# A helical minibinder against a HIRAN domain

The binder covered a patch of β-strands and adjoining loops on a HIRAN domain-containing protein from Eubacteriales. The strands offered mostly aromatic and aliphatic side chains, while the loops were largely polar or charged. The binder, 92 residues long, met this surface with its second and third helices and the end of its first.

Target sequence: MKEKYITIVGFNHYYGVTPFKIGKKIKCVKEPNNPYDGEAIKATMKQIGTIGYVANSPYTVATGTKSAGGIAHKVKKKFTVEVMFITRSKVICKVIDGFKEKKEVELVEKEAGISRECEVVK

Starting binder sequence: NEIKKRVEEMYKFLKEFAELFEKVVGSEEEAMDFIENLKKIIKSDEQFVKHMKALVKVLKGNVSEEKLQEFLNALKEFAKKNGLEEKLKDVI

Folding the sequences together gives this model.
């Protein structure tokens, strides 16, 4: 399994860089109902809420990291990252938990039968 | 005292590659932020090793092989000088 990195940006609209300490674990949560970006993934911290967003623009994504759109299919709705590097506008994090298991999804579909998948969507 | 000296040597090592870090984070100012924030938290060989491993993973495939190899060679020399070769063997 190849290691994945993401960039957190926009934190100056919240609490600035203060919540981000190198080594800290941050919860990320997909926001599919976000009216401005259906690929939006927020970064959150207990007690204080949203602290930034996963970068989803070629102008904000740090080199060697995945955009929100690029990581979305690899991770669950909620996943955990660890702060590795910090700058004034970017926080680079490693994804450490919350990866999807593609083989597990396919196995569940096989055991449940195909028609159940259509019903579950509803 | 000895920890202070090693942290300063780590800082000098990282500064020699500020231009490389600029390619990752997008500006010279952000490359210096990157380095300064690492200096503030790197208080042990384990922290340095952890962050160098992550840095190598970010660089690999995203900068020229020549620049990557230059960084890896310098990291290897730093590791030899500071007794870190075993801890860094899987990246250098």
């Amino acid at each position: 399994m190849k290691e994945k990195y993401i960039t957190i940006v926009g934190f100056n609209h919240y609490y600035g860089v203060t919540p981000f300490k190198i080594g800290k674990k941050i919860k990320c949560v997909k926001e599919p109902n976000n009216p401005y970006d259906g690929e939006a993934i927020k970064a959150t911290m207990k007690q204080i809420g949203t602290i930034g967003y996963v970068a989803n623009s070629p102008y904000t994504v740090a080199t060697g990291t995945k955009s929100a759109g690029g990581i979305a299919h690899k991770v669950k709705k909620k996943f955990t990252v660890e702060v590795m590097f910090i700058t004034r506008s970017k926080v680079i994090c490693k994804v450490i938990d919350g990866f999807k298991e593609k083989k597990e999804v396919e196995l569940v579909e096989k055991e449940a039968g195909i028609s159940r998948e259509c019903e579950v969507v509803k | 005292n000895e920890i202070k000296k090693r942290v300063e040597e780590m800082y000098k090592f990282l500064k020699e590659f500020a231009e490389l870090f600029e390619k990752v984070v997008g500006s010279e100012e952000e490359a210096m932020d990157f380095i300064e924030n690492l200096k503030k938290i790197i208080k042990s060989d384990e922290q340095f090793v952890k962050h160098m491993k992550a840095l190598v993973k970010v660089l690999k495939g995203n900068v020229s092989e020549e620049k990557l190899q230059e960084f890896l060679n310098a990291l290897k020399e730093f590791a030899k000088k500071n007794g870190l070769e075993e801890k860094l063997k899987d990246v250098i």

All structures and changes in binding were computational predictions, not laboratory measurements. Each mutant was made from, and compared with, the current lead, meaning the best design up to that point.

## 1. Asp33Glu

Asp33, in binder helix 2, lay against Thr87 and Arg88 of the target, forming a salt bridge with the arginine and a hydrogen bond to its backbone. Changing it to glutamate sharply reduced predicted binding, and the starting design remained the lead. The mutant could not be placed on the target with confidence, so its contacts were unknown. Since the charge was conserved, the added length was the likely problem.

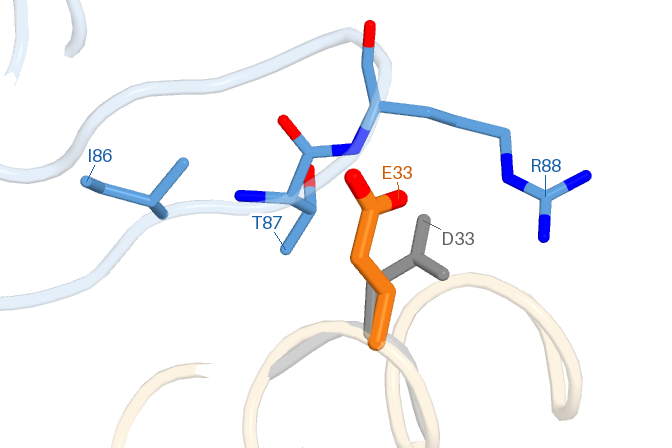
Asp33Glu, overlaid on the starting design's pose, with the old side chain in gray, the new one in orange and target Ile86, Thr87 and Arg88 in blue. Only one of the repeated predictions is pictured each time, with dashes for its possible hydrogen bonds; a bond that most other predictions lack is treated as absent in the text.

## 2. Val58Ile

In helix 3, Val58 rested on the target's Tyr5. The isoleucine mutant ranked far better and became the current lead. Larger by one carbon, the new side chain kept the tyrosine contact and also reached target Gly64 and Phe85. It probably filled a hydrophobic space that valine had left open, while retaining the same β-branched shape.

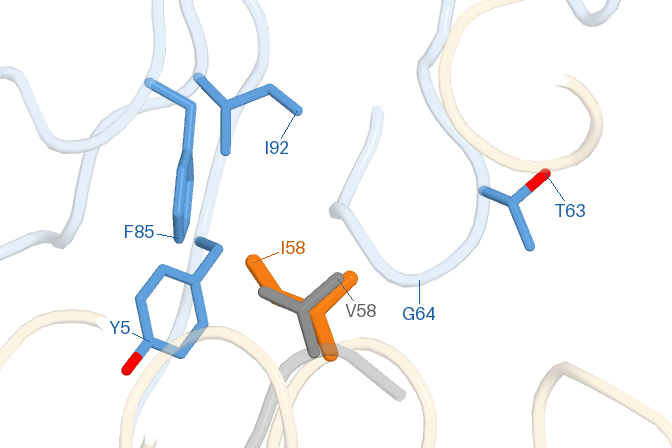
Val58Ile among target Tyr5, Thr63, Gly64, Phe85 and Ile92.

## 3. Phe34Ile

Phe34 of helix 2, which sat against target Phe85, was replaced with isoleucine. Predicted binding was essentially unchanged, and the mutation was not kept. Ile34 touched both Phe85 and Thr87, but binder Val25 lost its backbone hydrogen bond to target Lys90, and binder Glu30 lost some of its contact with target Ser89. An aromatic ring did not appear necessary here.

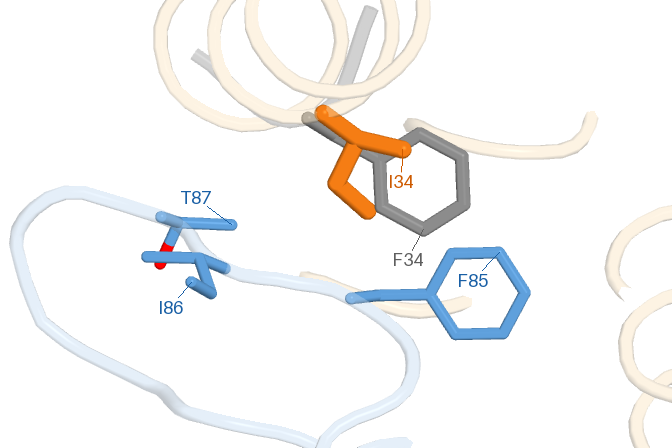
Phe34Ile beside target Phe85, Ile86 and Thr87.

## 4. Asp33Glu with Ile58 present

Glutamate was tried again at position 33, where the lead's aspartate still engaged target Thr87 and Arg88. This mutant came out far behind the current lead. Glu33 preserved the salt bridge and the hydrogen bond to the Arg88 backbone, but no longer touched Thr87. Nearby, binder Glu30 and Asn37 lost their packing against target Ser89 and Ile86, respectively. Accommodating the extra methylene seemed to loosen the fit of helix 2 along this stretch.

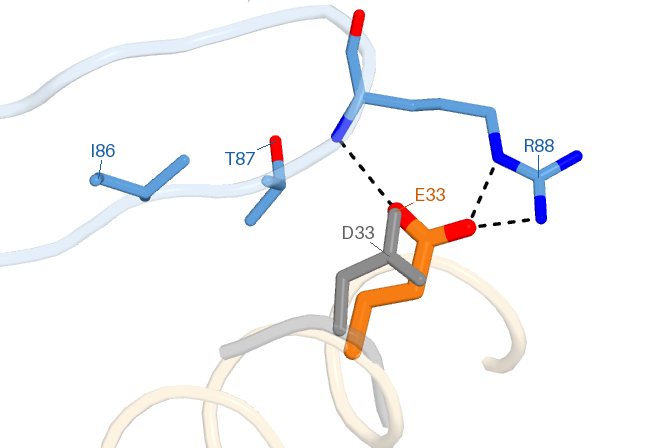
Asp33Glu in the Ile58 background, with target Ile86, Thr87 and Arg88.

## 5. Asp33Asn

Asparagine offered a neutral side chain of nearly the same size as Asp33, the salt-bridge partner of target Arg88. The mutant ranked worse and was set aside. Asn33 still lay against Thr87 and Arg88 and bonded to the arginine's backbone, but the salt bridge was gone. Together with the glutamate results, this suggested that the site favored both a short side chain and a negative charge.

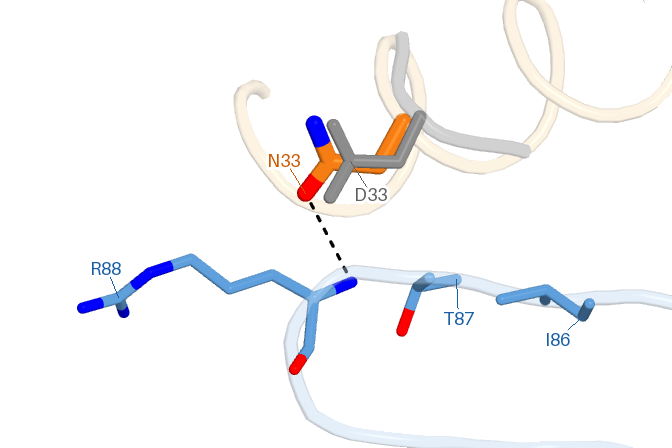
Asp33Asn facing target Ile86, Thr87 and Arg88.

## 6. Ile41Ser

Farther along helix 2, Ile41 touched Ile22 in a target loop. Serine in its place improved predicted binding, and the mutation joined Val58Ile in the current lead. Ser41 still touched Ile22, while binder Glu30 ceased to pack against target Ser89. These contacts did not explain the gain, although a small polar residue may have been easier to accommodate at this edge of the site.

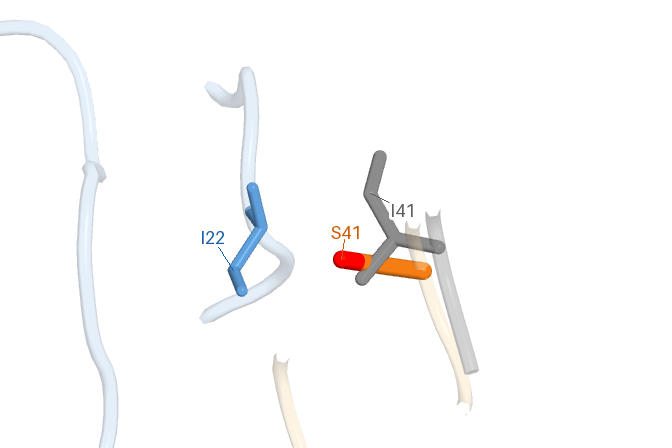
Ile41Ser next to target Ile22.

## 7. Phe34Met

The binder's Phe34, still paired with target Phe85, was exchanged for a flexible methionine. The mutant ranked about level with the lead, which was retained. Met34 maintained the Phe85 contact, though binder Glu30 lost its hydrogen bond to the backbone of target Ser89. As with isoleucine, a sizeable nonpolar side chain appeared able to stand in for the ring.

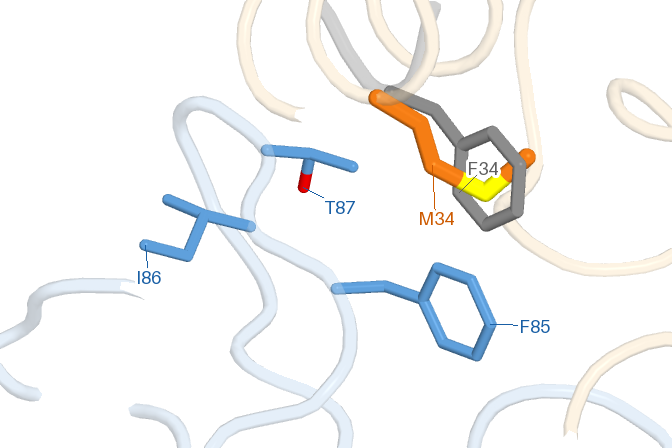
Phe34Met with target Phe85, Ile86 and Thr87.

## 8. Glu30Asp

Glu30 in helix 2 formed hydrogen bonds with target Thr87 and Ser89 and lay along Thr87 and Arg88. Shortening it to aspartate made no appreciable difference to predicted binding, so glutamate stayed. Asp30 kept the hydrogen bonds but lost touch with Arg88, and binder Val24 gained packing against target Thr63. Unlike position 33, this site apparently accepted a carboxylate at either length.

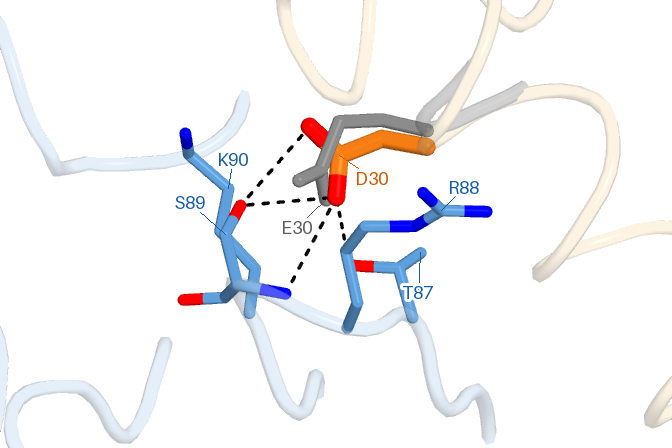
Glu30Asp alongside target Thr87, Arg88, Ser89 and Lys90.

## 9. His51Met

Methionine replaced His51 of helix 3, which sat among target Ile22, Met84 and Phe85. The mutant came out neither ahead nor behind and was not adopted. Met51 touched the same residues, but packing was lost between binder Lys50 and target Met84, and between binder Leu55 and target Phe85. Any benefit from a more hydrophobic side chain may have been offset by those losses.

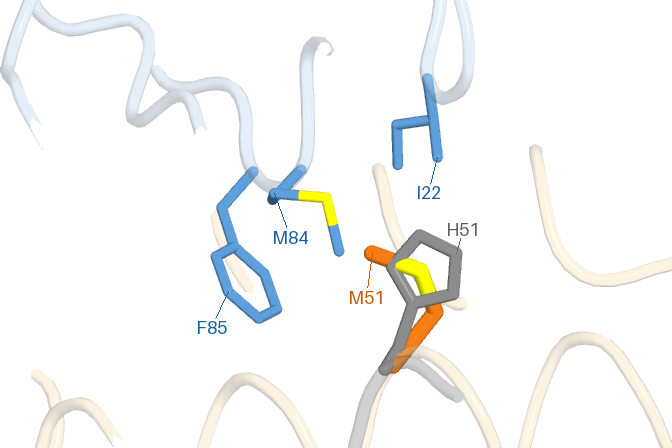
His51Met amid target Ile22, Met84 and Phe85.

## 10. Phe34Gln

Glutamine was next to replace binder Phe34 opposite target Phe85. The mutation was predicted to diminish binding and was dropped. Gln34 still reached Phe85, and binder Leu38 and His51 gained contacts with target Ile22 and the Met84 backbone, respectively. However, binder Leu55 left Phe85, and binder Glu30 lost its bond to the target's Ser89 backbone. Because isoleucine and methionine had been tolerated, the likely cost was placing a polar amide against a nonpolar surface.

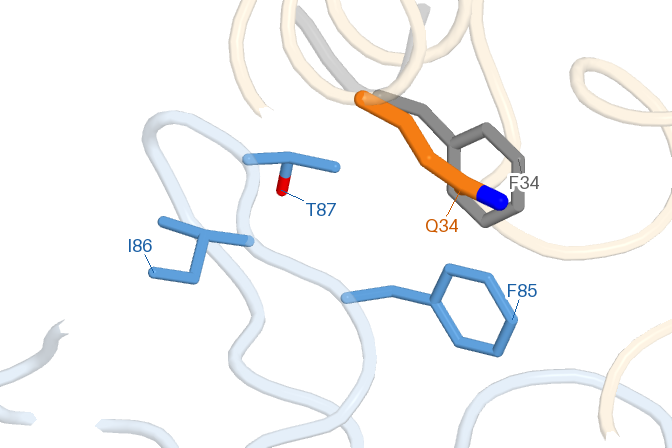
Phe34Gln opposite target Phe85, Ile86 and Thr87.

## 11. Glu29Gln

Glu29 of helix 2 leaned on target Arg88 without forming a salt bridge. With the neutral glutamine there, predicted binding held steady and the lead stayed as it was. Gln29 made the same contact, implying that the negative charge had contributed little.

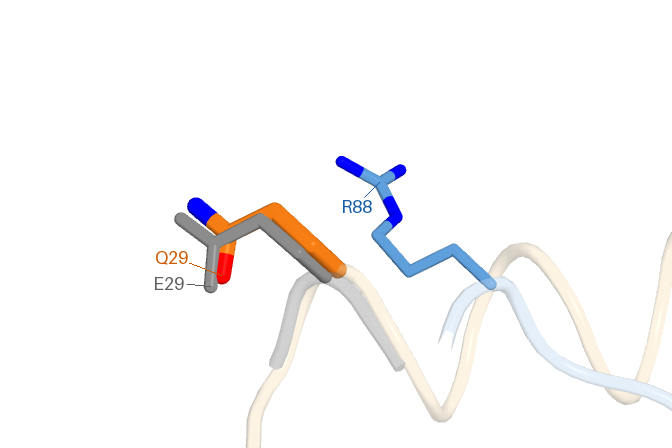
Glu29Gln near target Arg88.

## 12. Val25Ala

At the end of helix 1, Val25 nestled against target Thr87 and made a backbone hydrogen bond to target Lys90. Trimming it to alanine reduced predicted binding, so valine was kept. Ala25 retained the Lys90 bond but lost Thr87, and the main-chain hydrogen bond between binder Val24 and target Thr63 disappeared. Binder Glu29 also left target Arg88, and binder Glu30 lost its bond to the target's Ser89 backbone.

A new salt bridge from Glu30 to Lys90 and a contact from binder Phe34 to Thr87 did not compensate. The valine probably helped to seat this end of the helix against the target loops.

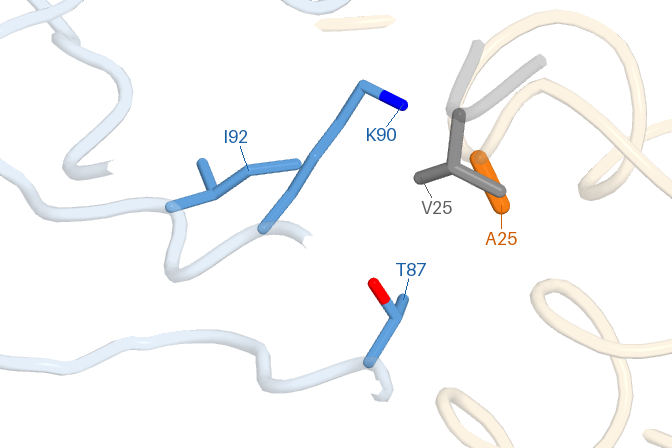
Val25Ala with target Thr87, Lys90 and Ile92.

## 13. Lys57Asn

Lys57 in helix 3, which formed a salt bridge with target Glu3, was changed to asparagine. The mutant ranked about the same as the current lead and did not replace it. Asn57 gave up Glu3 and settled against target Tyr5. Either the new contact made up for the ion pair, or the pair had been worth little.

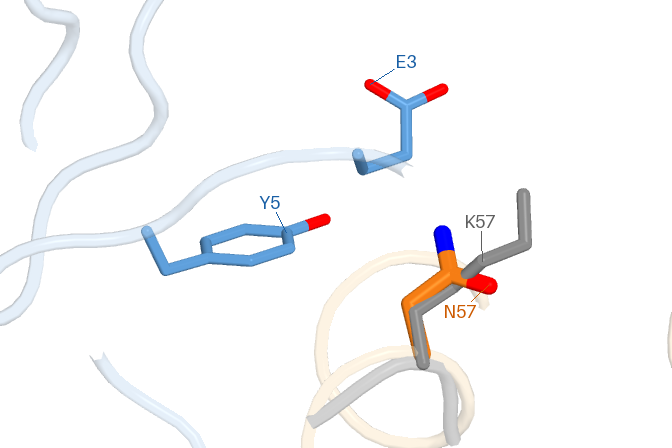
Lys57Asn beside target Glu3 and Tyr5.

## 14. Glu29Lys

This mutation reversed the charge of binder Glu29, the residue leaning on target Arg88. Predicted binding hardly moved, and the lead kept glutamate. Lys29 still touched the arginine despite bringing like charges close together. Read alongside the glutamine mutant, this suggested indifference to charge at position 29, perhaps because water could screen it.

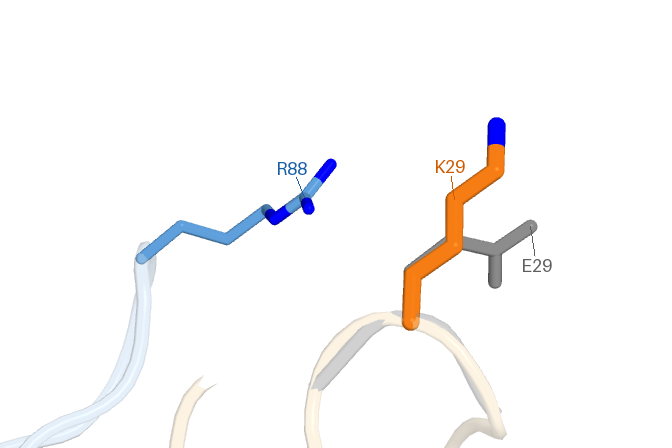
Glu29Lys next to target Arg88.

## 15. Ala54Ile

The small Ala54 of helix 3 contacted target Tyr5 and Phe85. A bulkier isoleucine left predicted binding much as it was and was not carried forward. Ile54 additionally reached target Met84, whose backbone gained a hydrogen bond from binder His51, while binder Lys50 lost its contact with that methionine. Binder Val24 also came to rest on target Thr63. There seemed to be room for a larger residue, but no net reward for it.

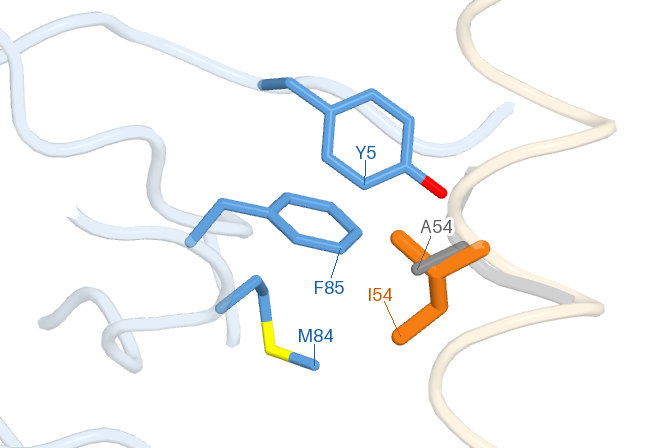
Ala54Ile among target Tyr5, Met84 and Phe85.

## 16. Lys57Gly

Glycine removed the whole side chain of binder Lys57, the partner of target Glu3. The prediction put this mutant on a par with the lead, which stayed in place. Gly57 made no persistent contact with the target. With nothing replacing the salt bridge this time, the simplest reading was that it added little, as is common for ion pairs exposed to water.

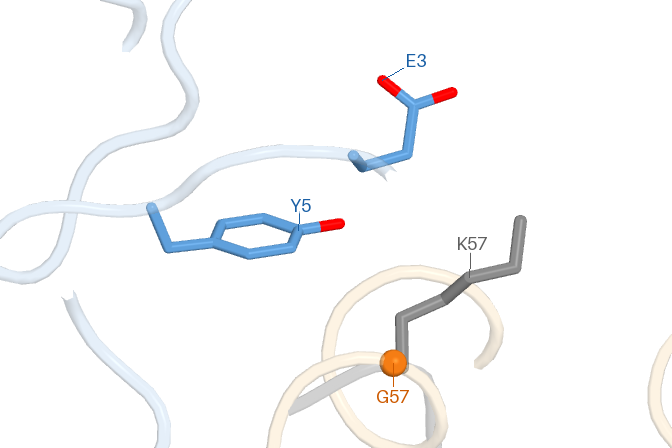
Lys57Gly with target Glu3 and Tyr5.

## 17. Val24Ile

Val24 of helix 1 was hydrogen-bonded to target Thr63, backbone to backbone. Predicted binding was effectively unchanged with isoleucine, and the mutation was not kept. The bond persisted, although binder Glu29 lost contact with target Arg88 and binder Glu30 lost its bond to the target's Ser89 backbone. A main-chain interaction was presumably insensitive to so conservative a change.

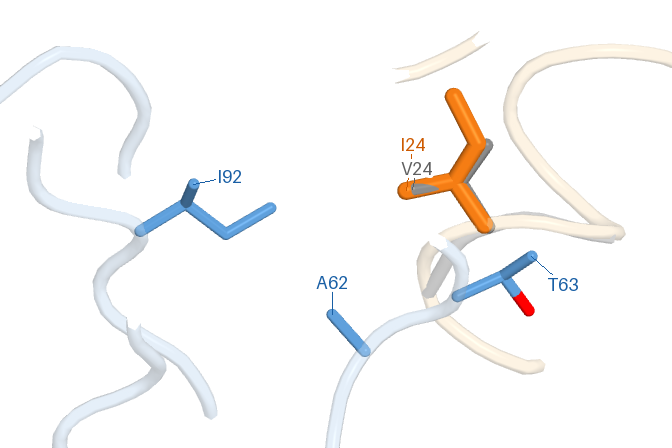
Val24Ile near target Ala62, Thr63 and Ile92.

## The final design and the target's preferences

The best design overall was Ile41Ser/Val58Ile. It ranked far better than the starting binder, and its interface was predicted with confidence.

Final binder sequence: NEIKKRVEEMYKFLKEFAELFEKVVGSEEEAMDFIENLKKSIKSDEQFVKHMKALVKILKGNVSEEKLQEFLNALKEFAKKNGLEEKLKDVI

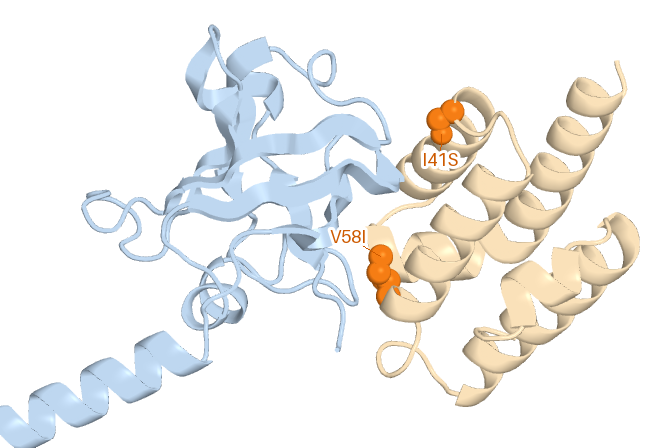
The whole final complex, with the target in pale blue, the binder in pale orange and the Ser41 and Ile58 side chains as orange spheres.

The predictions favored hydrophobic coverage of the target's Tyr5 and Phe85. Isoleucine at binder position 58 gave the largest gain, while position 34 accepted phenylalanine, isoleucine or methionine. More hydrophobic bulk did not help everywhere: Met51 and Ile54 brought no advantage, and at position 41, beside target Ile22, serine outranked isoleucine.

Along the target loop from Thr87 to Lys90, the predictions favored a short, negatively charged aspartate at binder position 33 and valine at position 25, with either acidic residue supplying hydrogen bonds from position 30. Charge at positions 29 and 57 mattered little. The changes to avoid, as modelled, were lengthening or neutralizing Asp33, cutting Val25 back to alanine, and placing a polar amide at position 34.